# Antibody Fv variants against a bacterial type 11 methyltransferase

The target was a bacterial type 11 methyltransferase: MYSAKDFYNQFWNNSEDGHFHDFHFKWPLVQDLVKGTKKINVLDYGCGDGSYIEGILKVNPKIKPYGIDISKIAINRAHKNIPNGTFFVQGDDKKIPLKNKSIDLVLAMDVIEHVFYADRVINEFGRIIKPGGTLFLSTPYHGLIKNLLISLRYFDQVFDPTKAHIRFFTKKTLYKLLNNAGFNVIKSGYYGRFYPIPRAMYVVCEKVK

The starting Fv, with heavy (HC) and light (LC) chains each numbered sequentially: VH: QVQLQESGPGLVKPSETLSLTCTVSGFSINKRYYLWVRQAPGKGLEWLGNISYDGDTEYNTPFTSRLTISVDTSKNQFSLKLSSVTAADTAVYYCARQGGFPIKHWGQGTLVTVSS VL: EIVLTQSPDFQSVTPKEKVTITCRASQSIYGFLHWYQQKPDQSPKLLIKHADELLSGIPSRFSGSGSGTDFTLTINSLEAEDAATYYCQQSDKSPFTFGQGTKLEIK

This is the structural model for those sequences.
């Protein structure tokens, strides 16, 4: 049986320098969240080899980083790259091993579309994030106009069953998931191409008590 | 292990287009950024531009009118075209892969001479 | 666009001496500066990432420091094989520019 753990372990075993999908779009957003912030306890959910955490620490060395990834190979690299970071090997089927209301900022970049238990994961973010704390989340964008264009011109190319995406989020369905977990979206946007066919969407959320 | 190899003509006539291809092996070109750097004889490294696997490009300012970088994911290759070349474009051209912050994987480099 | 200025452009040094190369950025790049070594007829080789993180397999005589706009590469006890040209490069904002280079020669 081929599991998500086996898939991502093989990916990381075949890669020397991590997974930088859309890095040039995402990094400026992350940088803005962490420069000069008072939000010191930061979790990168789906952290890979810790490349974003490395950059975060170069921008704000006071940050105390936490990282979670399903791949042991990725986490071993992350710990080597960031010896003082706190890392866990874990899938979406387990509780995040952090205390209630202990985290100031959670980064979940291009992760939620790959997890089997999306509502559990978002609720776990709600549990661990302090009141007034922040969730930054990015995922591929899906909307009516974009998906009609996919259906007309690129159907087989986009709906390739060999890709790791197991679900698709629209803006409406993402907001509903976040609101149900006690998050209010305070900032949102798109990156890649242009509206109504952007590559991805992102949200900055605040935890409501 | 990732390897990059430049290929293309070593001699180009002035006013023509310099065209190079970089073949990536050991890893799929997907989900990464790739770039070209050149070095004129006896001079320093000059960043030319990059391209994502899906075709988004950025070019260094002096080259925006002459430089085209393209990618062919089915061949695991990306390419450089520099139009209207002069003797000043004589250089060793390197292809490379950017793994986030630093450039870790470099090709061997190929000398291109612009001469009549 | 971020300009990197290295100093010195050239230095002739005796083996076992300490060598210091500086790189100054035109604006803050935090710690997103990398150092490369290039020997004649070879591709550049990454030595130090993120200003101060020495790559695996690079001799411990190499070190880097700095943040913001001012960065330093230090070779504490120069070996003959260290004769090369050294480049800094920033990865904070595209275009990811290089410094002009510092050539080290052995006396």
């Amino acid at each position: 049986m081929y599991s998500a753990k086996d898939f991502y372990n093989q990916f990381w075993n075949n890669s020397e320098d991590g997974h930088f999908h859309d890095f040039h779009f995402k990094w400026p957003l992350v940088q803005d969240l962490v420069k000069g912030t008072k939000k010191i306890n930061v979790l990168d959910y789906g952290c890979g080899d810790g490349s974003y955490i490395e950059g975060i620490l170069k921008v704000n060395p006071k940050i105390k980083p936490y990282g979670i990834d399903i791949s042991k190979i990725a986490i071993n690299r992350a710990h080597k790259n960031i010896p003082n970071g706190t890392f866990f090997v874990q899938g979406d089927d387990k509780k995040i091993p952090l205390k209630n209301k202990s985290i100031d900022l959670v980064l979940a970049m291009d992760v939620i579309e790959h997890v089997f238990y999306a509502d559990r994961v978002i609720n776990e973010f709600g549990r661990i994030i302090k009141p007034g704390g922040t969730l930054f989340l990015s995922t591929p964008y899906h909307g009516l106009i974009k998906n009609l264009l996919i259906s007309l011109r690129y159907f087989d190319q986009v709906f390739d069953p060999t890709k790791a995406h197991i679900r698709f989020f629209t803006k409406k369905t993402l907001y509903k998931l976040l609101n149900n977990a006690g998050f209010n979206v305070i900032k949102s946007g798109y990156y890649g191409r242009f509206y109504p066919i952007p590559r991805a969407m992102y949200v900055v959320c605040e935890k409501v008590k | 292990q990732v390897q990059l190899q430049e290929s293309g003509p070593g001699l180009v006539k002035p006013s023509e287009t310099l065209s190079l291809t970089c073949t990536v092996s050991g890893f799929s070109i997907n989900k990464r950024y790739y770039l070209w750097v050149r070095q004129a004889p006896g001079k320093g490294l000059e960043w030319l531009g990059n391209i994502s696997y899906d075709g988004d490009t950025e070019y260094n300012t002096p080259f925006t009118s002459r430089l085209t970088i393209s990618v062919d994911t089915s061949k695991n290759q990306f390419s450089l075209k520099l139009s209207s070349v002069t003797a000043a474009d004589t250089a060793v051209y390197y292809c490379a892969r950017q793994g986030g912050f630093p450039i870790k994987h470099w090709g061997q480099g190929t000398l291109v001479t612009v001469s009549s | 666009e971020i300009v990197l200025t290295q100093s010195p452009d050239f230095q002739s040094v005796t083996p076992k001496e300490k060598v210091t190369i500086t790189c100054r950025a035109s604006q803050s790049i935090y710690g997103f500066l990398h150092w490369y070594q290039q020997k004649p007829d070879q591709s550049p080789k990454l030595l130090i990432k993120h200003a101060d993180e020495l790559l695996s397999g690079i001799p411990s005589r190499f070190s880097g420091s700095g943040s913001g706009t001012d960065f330093t590469l230090t070779i504490n006890s120069l070996e003959a094989e260290d004769a090369a040209t050294y480049y800094c490069q920033q990865s904070d904002k595209s275009p990811f520019t290089f410094g002009q280079g510092t050539k080290l020669e052995i006396k």

All structures and binding effects here were computed, and experiments might show otherwise.

## HC Tyr53 to Ile

HC Tyr53, in CDR-H2, was replaced with Ile. Its contacts were unknown, because the starting Fv could not be placed reliably on the target. Predicted binding after this replacement was greatly improved, and the variant became the parent.

Ile53 made no consistent contact with the target, so its contacts did not explain the gain. The bulkier ring may have hindered the loop from settling against the surface.

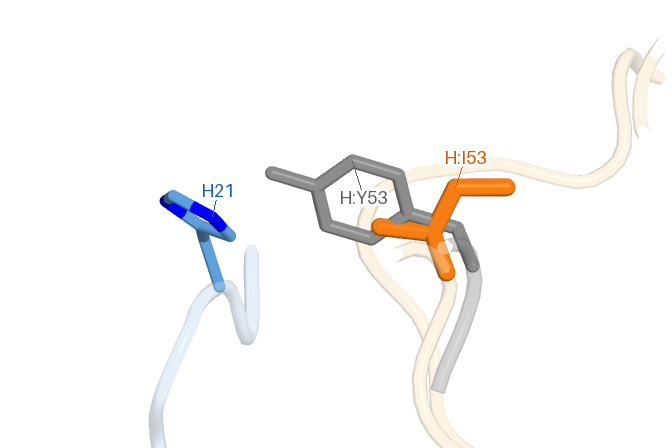
HC Tyr53 to Ile near target His21, with the old side chain in gray, the new one in orange and the target in blue. These views use one predicted model apiece and draw its polar contacts as dashes; some don't hold up in repeat predictions, and the text doesn't count them.

## HC Glu58 to Gln

HC Glu58, a CDR-H2 residue hydrogen-bonded to target His24, became Gln. In a word, the predicted effect was neutral, and the parent was kept.

Gln retained the hydrogen bond and also rested against His24, which suggested that this contact did not need a negative charge.

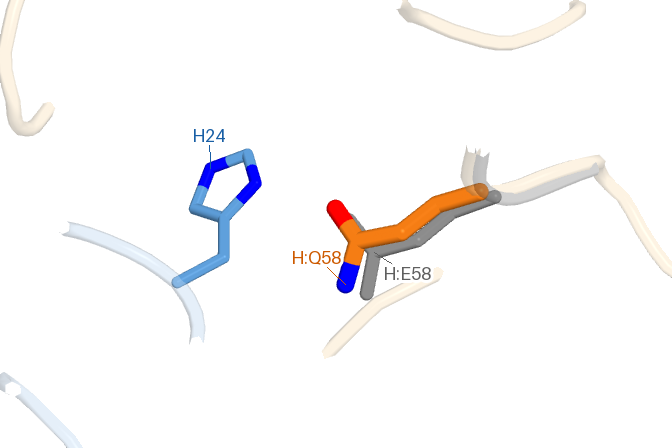
HC Glu58 to Gln beside target His24.

## HC Gln98 to Glu

HC Gln98, in CDR-H3, only grazed target His24 and was changed to Glu. Under this replacement, modelled binding was impaired, so the parent stayed.

Glu formed a hydrogen bond to His24, which did not account for the loss. In this version of the loop, shielding a carboxylate from water may have cost more than the bond returned.

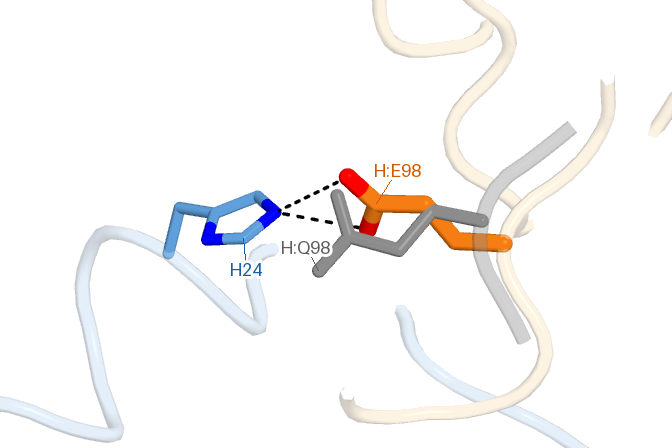
HC Gln98 to Glu beside target His24.

## HC Glu58 to Gln, Gln98 to Glu and Gly99 to Ser

The two preceding replacements, both next to target His24, were combined with HC Gly99 to Ser in CDR-H3. Gly99 had lightly brushed target Asp17 and Phe20. Binding after all three was predicted to improve, and this variant became the parent.

Ser99 hydrogen-bonded to Asp17, Glu98 both bonded to and lay against His24, and Gln58 touched His24 without a hydrogen bond. Since neither of the others had helped alone, Ser99 probably mattered, directly or by repositioning Glu98. It was never tried singly, so the credit belonged to the combination.

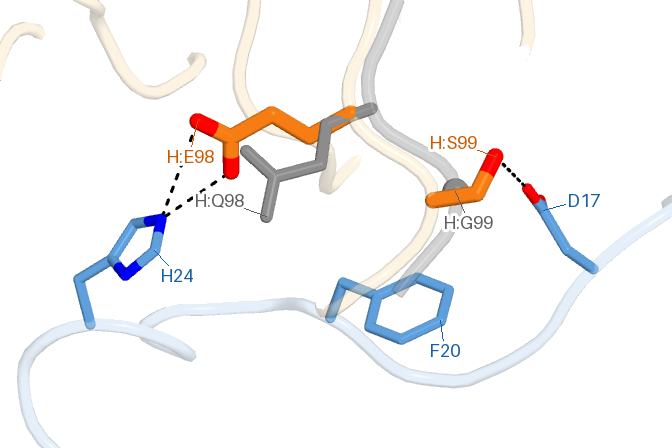
HC Gly99 to Ser and Gln98 to Glu, with target Asp17, Phe20 and His24.

## HC Tyr33 to Leu

HC Tyr33, in CDR-H1, lay across target Asp22, Phe23 and His24 and hydrogen-bonded to the His24 backbone. With Leu in its place, computed binding was severely impaired, and the variant was dropped.

Leu reached only His24, and HC Glu98 lost its packing against that residue. Hydrophobicity alone apparently could not stand in for tyrosine's broad ring and hydroxyl.

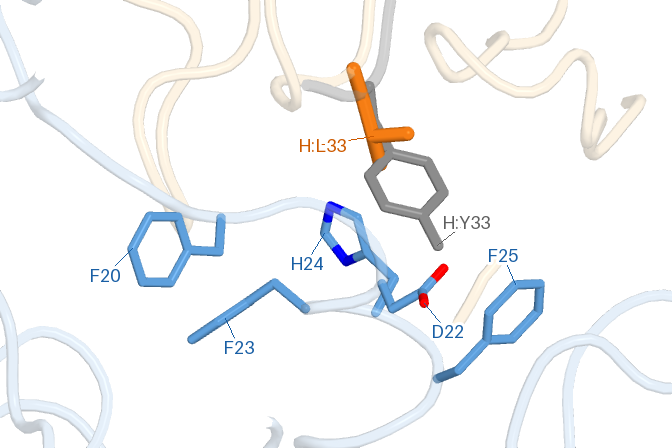
HC Tyr33 to Leu, with target Asp22, Phe23 and His24.

## HC Tyr33 to Ser

The same HC Tyr33, covering target Asp22 to His24, was changed to Ser. In short, the prediction was far worse, and the parent stood.

Ser barely reached target His21 and His24. Nearby contacts shifted: HC Lys31 and Asp54 let go of His21, HC Ile53 met it, and HC Arg32 and Asp56 gained bonds to the target backbone. A hydroxyl on so short a side chain seemed unable to do the ring's work.

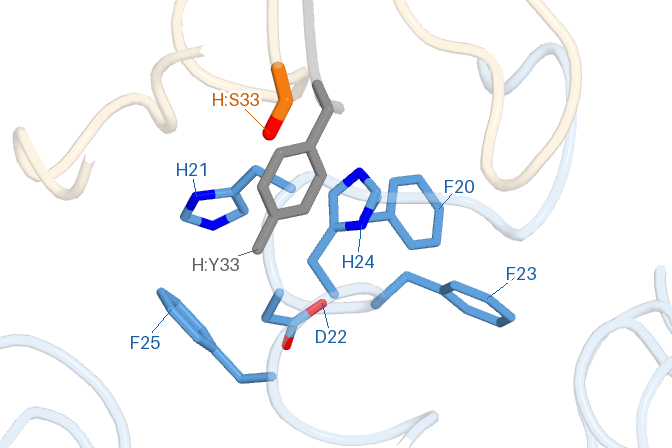
HC Tyr33 to Ser beside the target stretch from Phe20 to Phe25.

## HC Arg32 to Trp

HC Arg32, in CDR-H1, formed a salt bridge with target Asp17 and a hydrogen bond with target Ser15. Under its replacement with Trp, predicted binding was impaired, so Arg was retained.

Trp lay against target Ser15, Asp17 and His19 and bonded to the backbones of the latter two. HC Lys31 moved from target His21 to Phe11 and Ser15. The added contacts probably failed to repay the lost charge pair on this acidic loop.

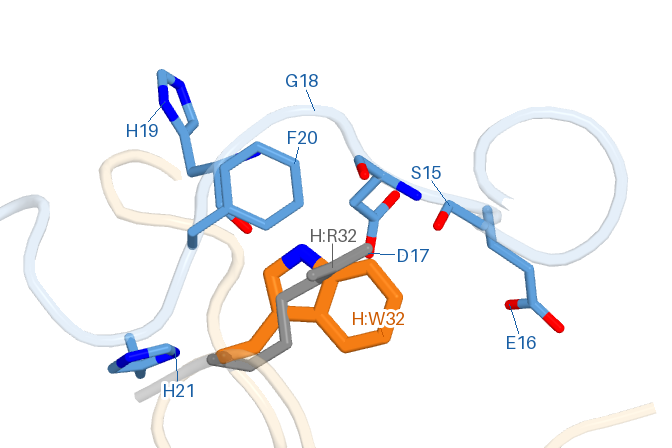
HC Arg32 to Trp along the target loop from Ser15 to His21.

## HC Asp56 to Tyr

HC Asp56, in CDR-H2, paired with target Arg199 and touched Phe25, while sitting near the like charge of target Asp22. After its replacement with Tyr, modelled binding was reduced, and the parent was kept.

Tyr spread over target Phe25, Gly192, Arg193 and Arg199. The salt bridge was gone, however, and HC Tyr33 slid from target Asp22 and Phe23 toward His21. Either change could have outweighed the relief of charge repulsion.

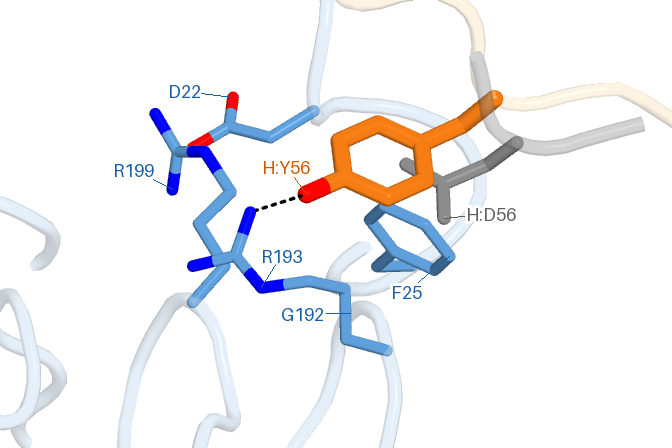
HC Asp56 to Tyr, with target Asp22, Phe25, Gly192, Arg193 and Arg199.

## LC Glu53 to Lys

LC Glu53, in CDR-L2, formed a salt bridge with target Lys58 and lay close to target Glu54. Replacing it with Lys reversed its charge. In a word, predicted binding was better, and the variant became the parent.

Lys53 paired with Glu54 and hydrogen-bonded to the side chain and backbone of target Asn81. LC His50 also came against Glu54, and HC Arg32 against target His19. Turning a repulsion into an attraction, with extra hydrogen bonds, was likely worth more than the old bridge, especially as LC Asp52 still paired with Lys58.

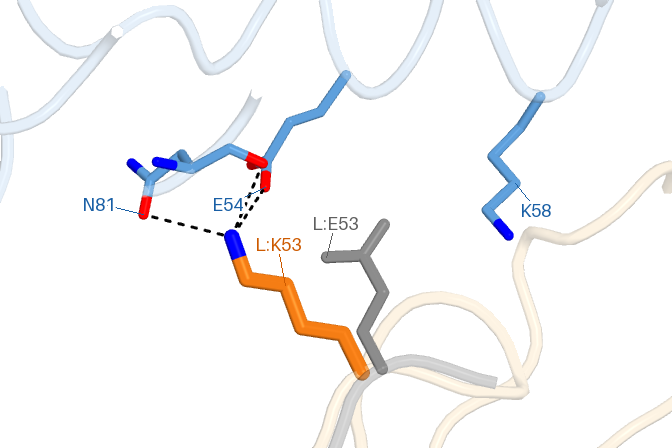
LC Glu53 to Lys, with target Glu54, Lys58 and Asn81.

## LC Asp52 to Glu

LC Asp52, the CDR-L2 partner of target Lys58, was lengthened to Glu. Computed binding under this replacement was essentially preserved, and the parent did not change.

Glu made the same salt bridge, presumably because the flexible lysine could accommodate an extra methylene.

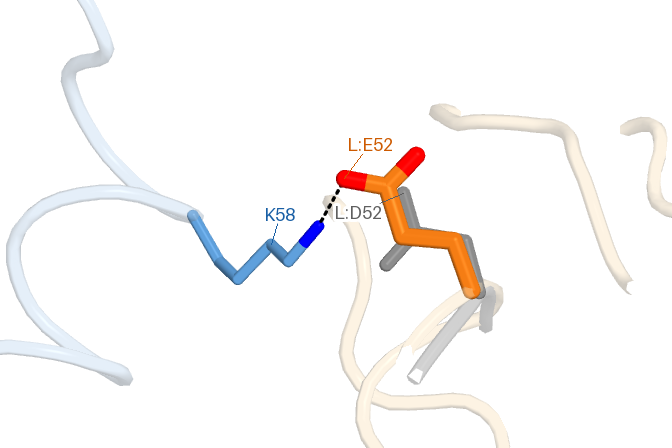
LC Asp52 to Glu beside target Lys58.

## HC Tyr33 to Glu

HC Tyr33, still spanning target Asp22 to His24, was replaced with Glu. Predicted binding afterward was sharply reduced, and the variant was set aside.

Glu touched and hydrogen-bonded to His24 but left Asp22 and Phe23 uncovered by this position. HC Arg32 lost its bridge to target Asp17, which HC Lys104 took up. As with Leu and Ser, the missing ring was the likeliest cause, perhaps compounded by adding an acid near Asp22.

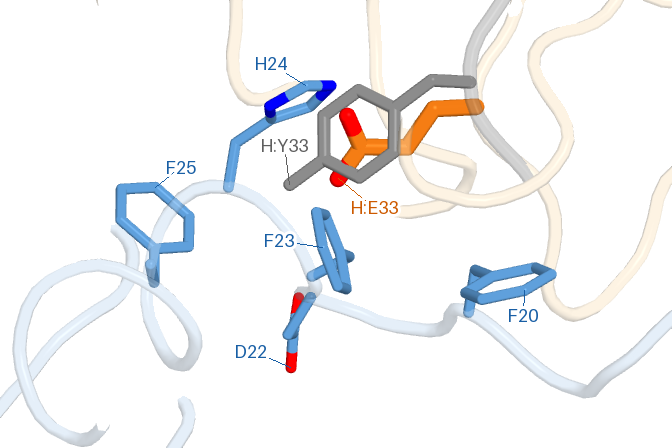
HC Tyr33 to Glu, with target Asp22, Phe23 and His24.

## LC Tyr30 to Phe

LC Tyr30, in CDR-L1, rested on target Val59 and was changed to Phe. The modelled effect was best summed up as neutral, so Tyr stayed.

Phe kept the Val59 contact and also reached target Lys35, while HC Phe27 met target Asn14. The hydroxyl appeared dispensable here.

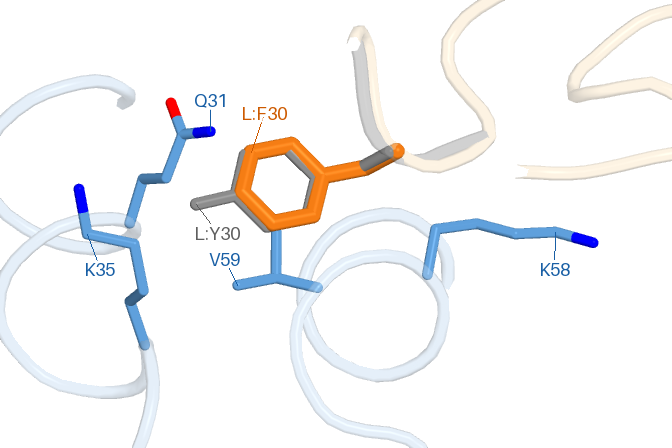
LC Tyr30 to Phe, with target Gln31, Lys35, Lys58 and Val59.

## HC Glu98 to Thr, HC His105 to Asn and LC Asp52 to Glu

In CDR-H3, HC Glu98, which held target His24, became Thr, and HC His105, which skimmed target Glu16, became Asn. LC Asp52, paired with target Lys58, became Glu. Under these replacements, predicted binding was severely impaired, and none was kept.

Neither Thr98 nor Asn105 made a lasting contact, and HC Lys104 lost its salt bridge to Glu16. The LC replacement kept its bridge and had been neutral alone. That pointed to the CDR-H3 pair, whose separate effects remained unknown.

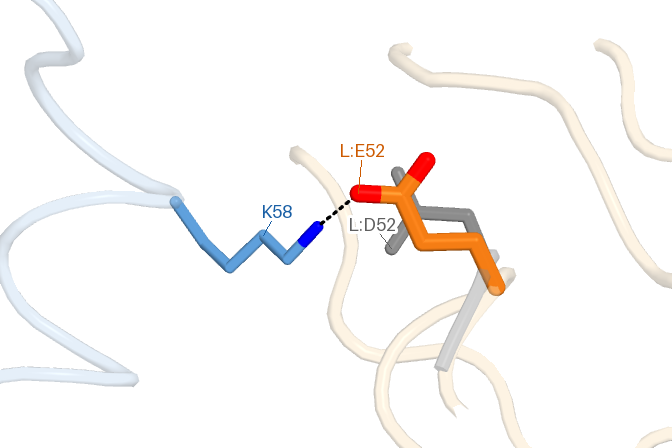
LC Asp52 to Glu in this variant, with target Lys58.

## HC Ile29 to Ser, HC Ser99 to Lys and LC Phe32 to Asn

HC Ile29, a CDR-H1 residue without a stable target contact, became Ser. HC Ser99, bonded to target Asp17, became Lys. LC Phe32, which sat in CDR-L1 against target Trp27, Gly55, Lys58 and Val59, became Asn. Expected binding after these replacements was greatly reduced, and the parent remained.

The complex could no longer be modelled with confidence, so no new contacts could be assigned. Loss of aromatic packing, crowding by the long lysine and a loosened CDR-H1 were all plausible, but could not be told apart.

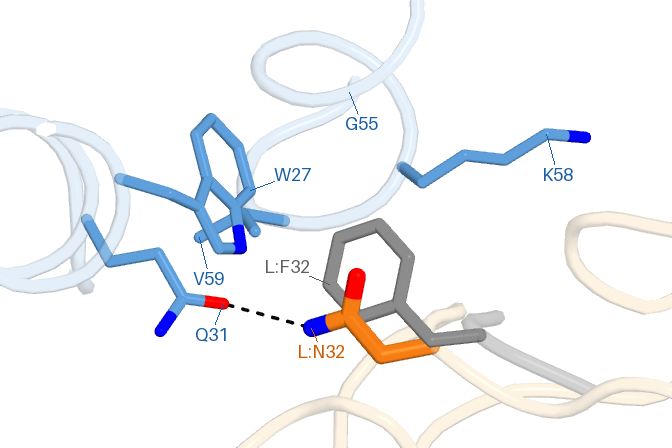
LC Phe32 to Asn, with target Trp27, Gln31, Gly55, Lys58 and Val59.

## HC Asp54 to Ser

HC Asp54, in CDR-H2, hydrogen-bonded to target His21, paired with target Arg199 and lay near target Asp22. It was replaced with Ser. In a word, the computed result was neutral, and the parent was retained.

Ser still touched Arg199 but made neither polar interaction. Removing the repulsion from Asp22 may have balanced those losses.

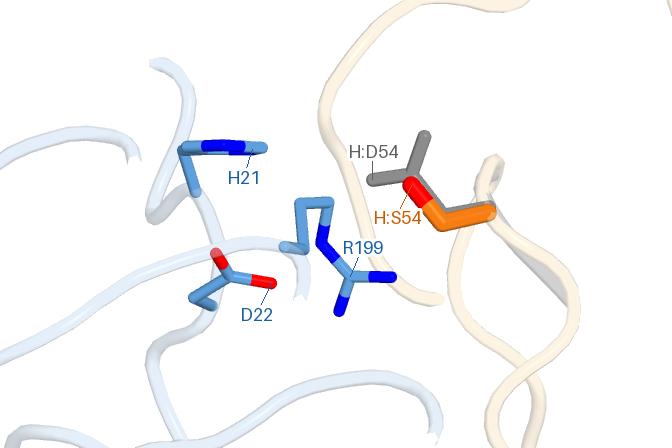
HC Asp54 to Ser, with target His21, Asp22 and Arg199.

## HC Arg32 to Ser, Asp56 to Trp and Gln58 to Asn

HC Arg32, which engaged target Ser15, Asp17, Gly18 and His19, became Ser. HC Asp56, in contact with target Phe25 and Arg199, became Trp, and HC Gln58, against target His24, became Asn. Binding under this combination was predicted to be impaired, and it was not carried forward.

Ser32 only grazed target Phe20 and His21, Trp56 covered target Phe25, Gly192 and Arg193, and Asn58 lost touch with the target. HC Asn30 picked up target Phe11 and Asp17. The loss of two salt bridges fitted the single replacements at HC positions 32 and 56, although no one change could be blamed.

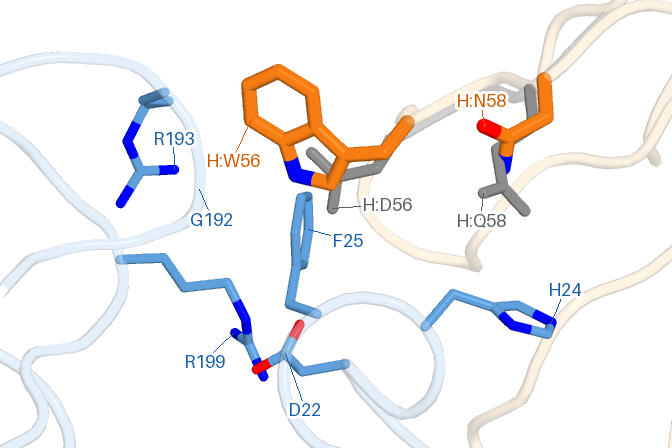
HC Asp56 to Trp and Gln58 to Asn, with target His24, Phe25, Gly192, Arg193 and Arg199.

## The resulting design

The best design carried HC Tyr53 to Ile, Glu58 to Gln, Gln98 to Glu and Gly99 to Ser, together with LC Glu53 to Lys. It was predicted to bind far better than the start, with a confidently modelled interface.

Its sequence was: VH: QVQLQESGPGLVKPSETLSLTCTVSGFSINKRYYLWVRQAPGKGLEWLGNISIDGDTQYNTPFTSRLTISVDTSKNQFSLKLSSVTAADTAVYYCARESGFPIKHWGQGTLVTVSS VL: EIVLTQSPDFQSVTPKEKVTITCRASQSIYGFLHWYQQKPDQSPKLLIKHADKLLSGIPSRFSGSGSGTDFTLTINSLEAEDAATYYCQQSDKSPFTFGQGTKLEIK

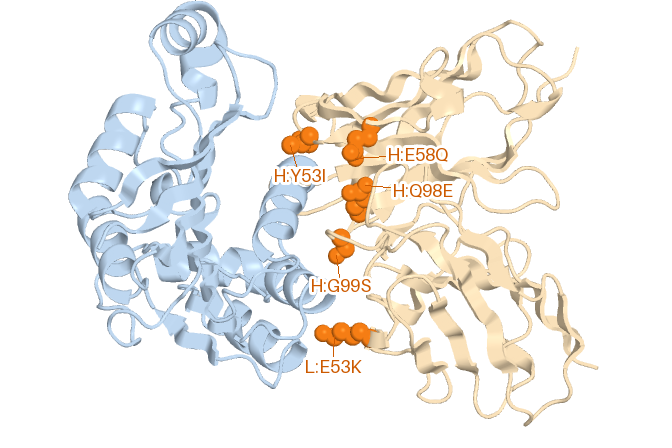
The whole complex, with the target in pale blue, the Fv in pale orange and the side chains that differ from the start as orange spheres.

## What the predictions favored

Along the target stretch from Ser15 to Phe25, the predictions favored Tyr at HC 33, with its ring across Asp22 to His24, and Arg at HC 32 facing Asp17. HC Gln58, Glu98 and Ser99 were favored as a set around target His24 and Asp17. HC 56 did better with Asp paired to target Arg199 than with an aromatic, and HC 53 did far better with Ile than with Tyr.

Against the target's helices, the models preferred a positive side chain at LC 53, facing Glu54 and Asn81, and accepted either acid at LC 52, facing Lys58. LC Phe32 and HC Phe101 supplied aromatic packing around target Trp27 and Gly55, though neither was tested alone. Phe at LC 30 and Ser at HC 54 were tolerated.

The predictions argued against removing the HC Tyr33 ring, introducing HC Glu98 on its own, or trading the salt bridges at HC 32 and 56 for large aromatics, even when those touched more of the target.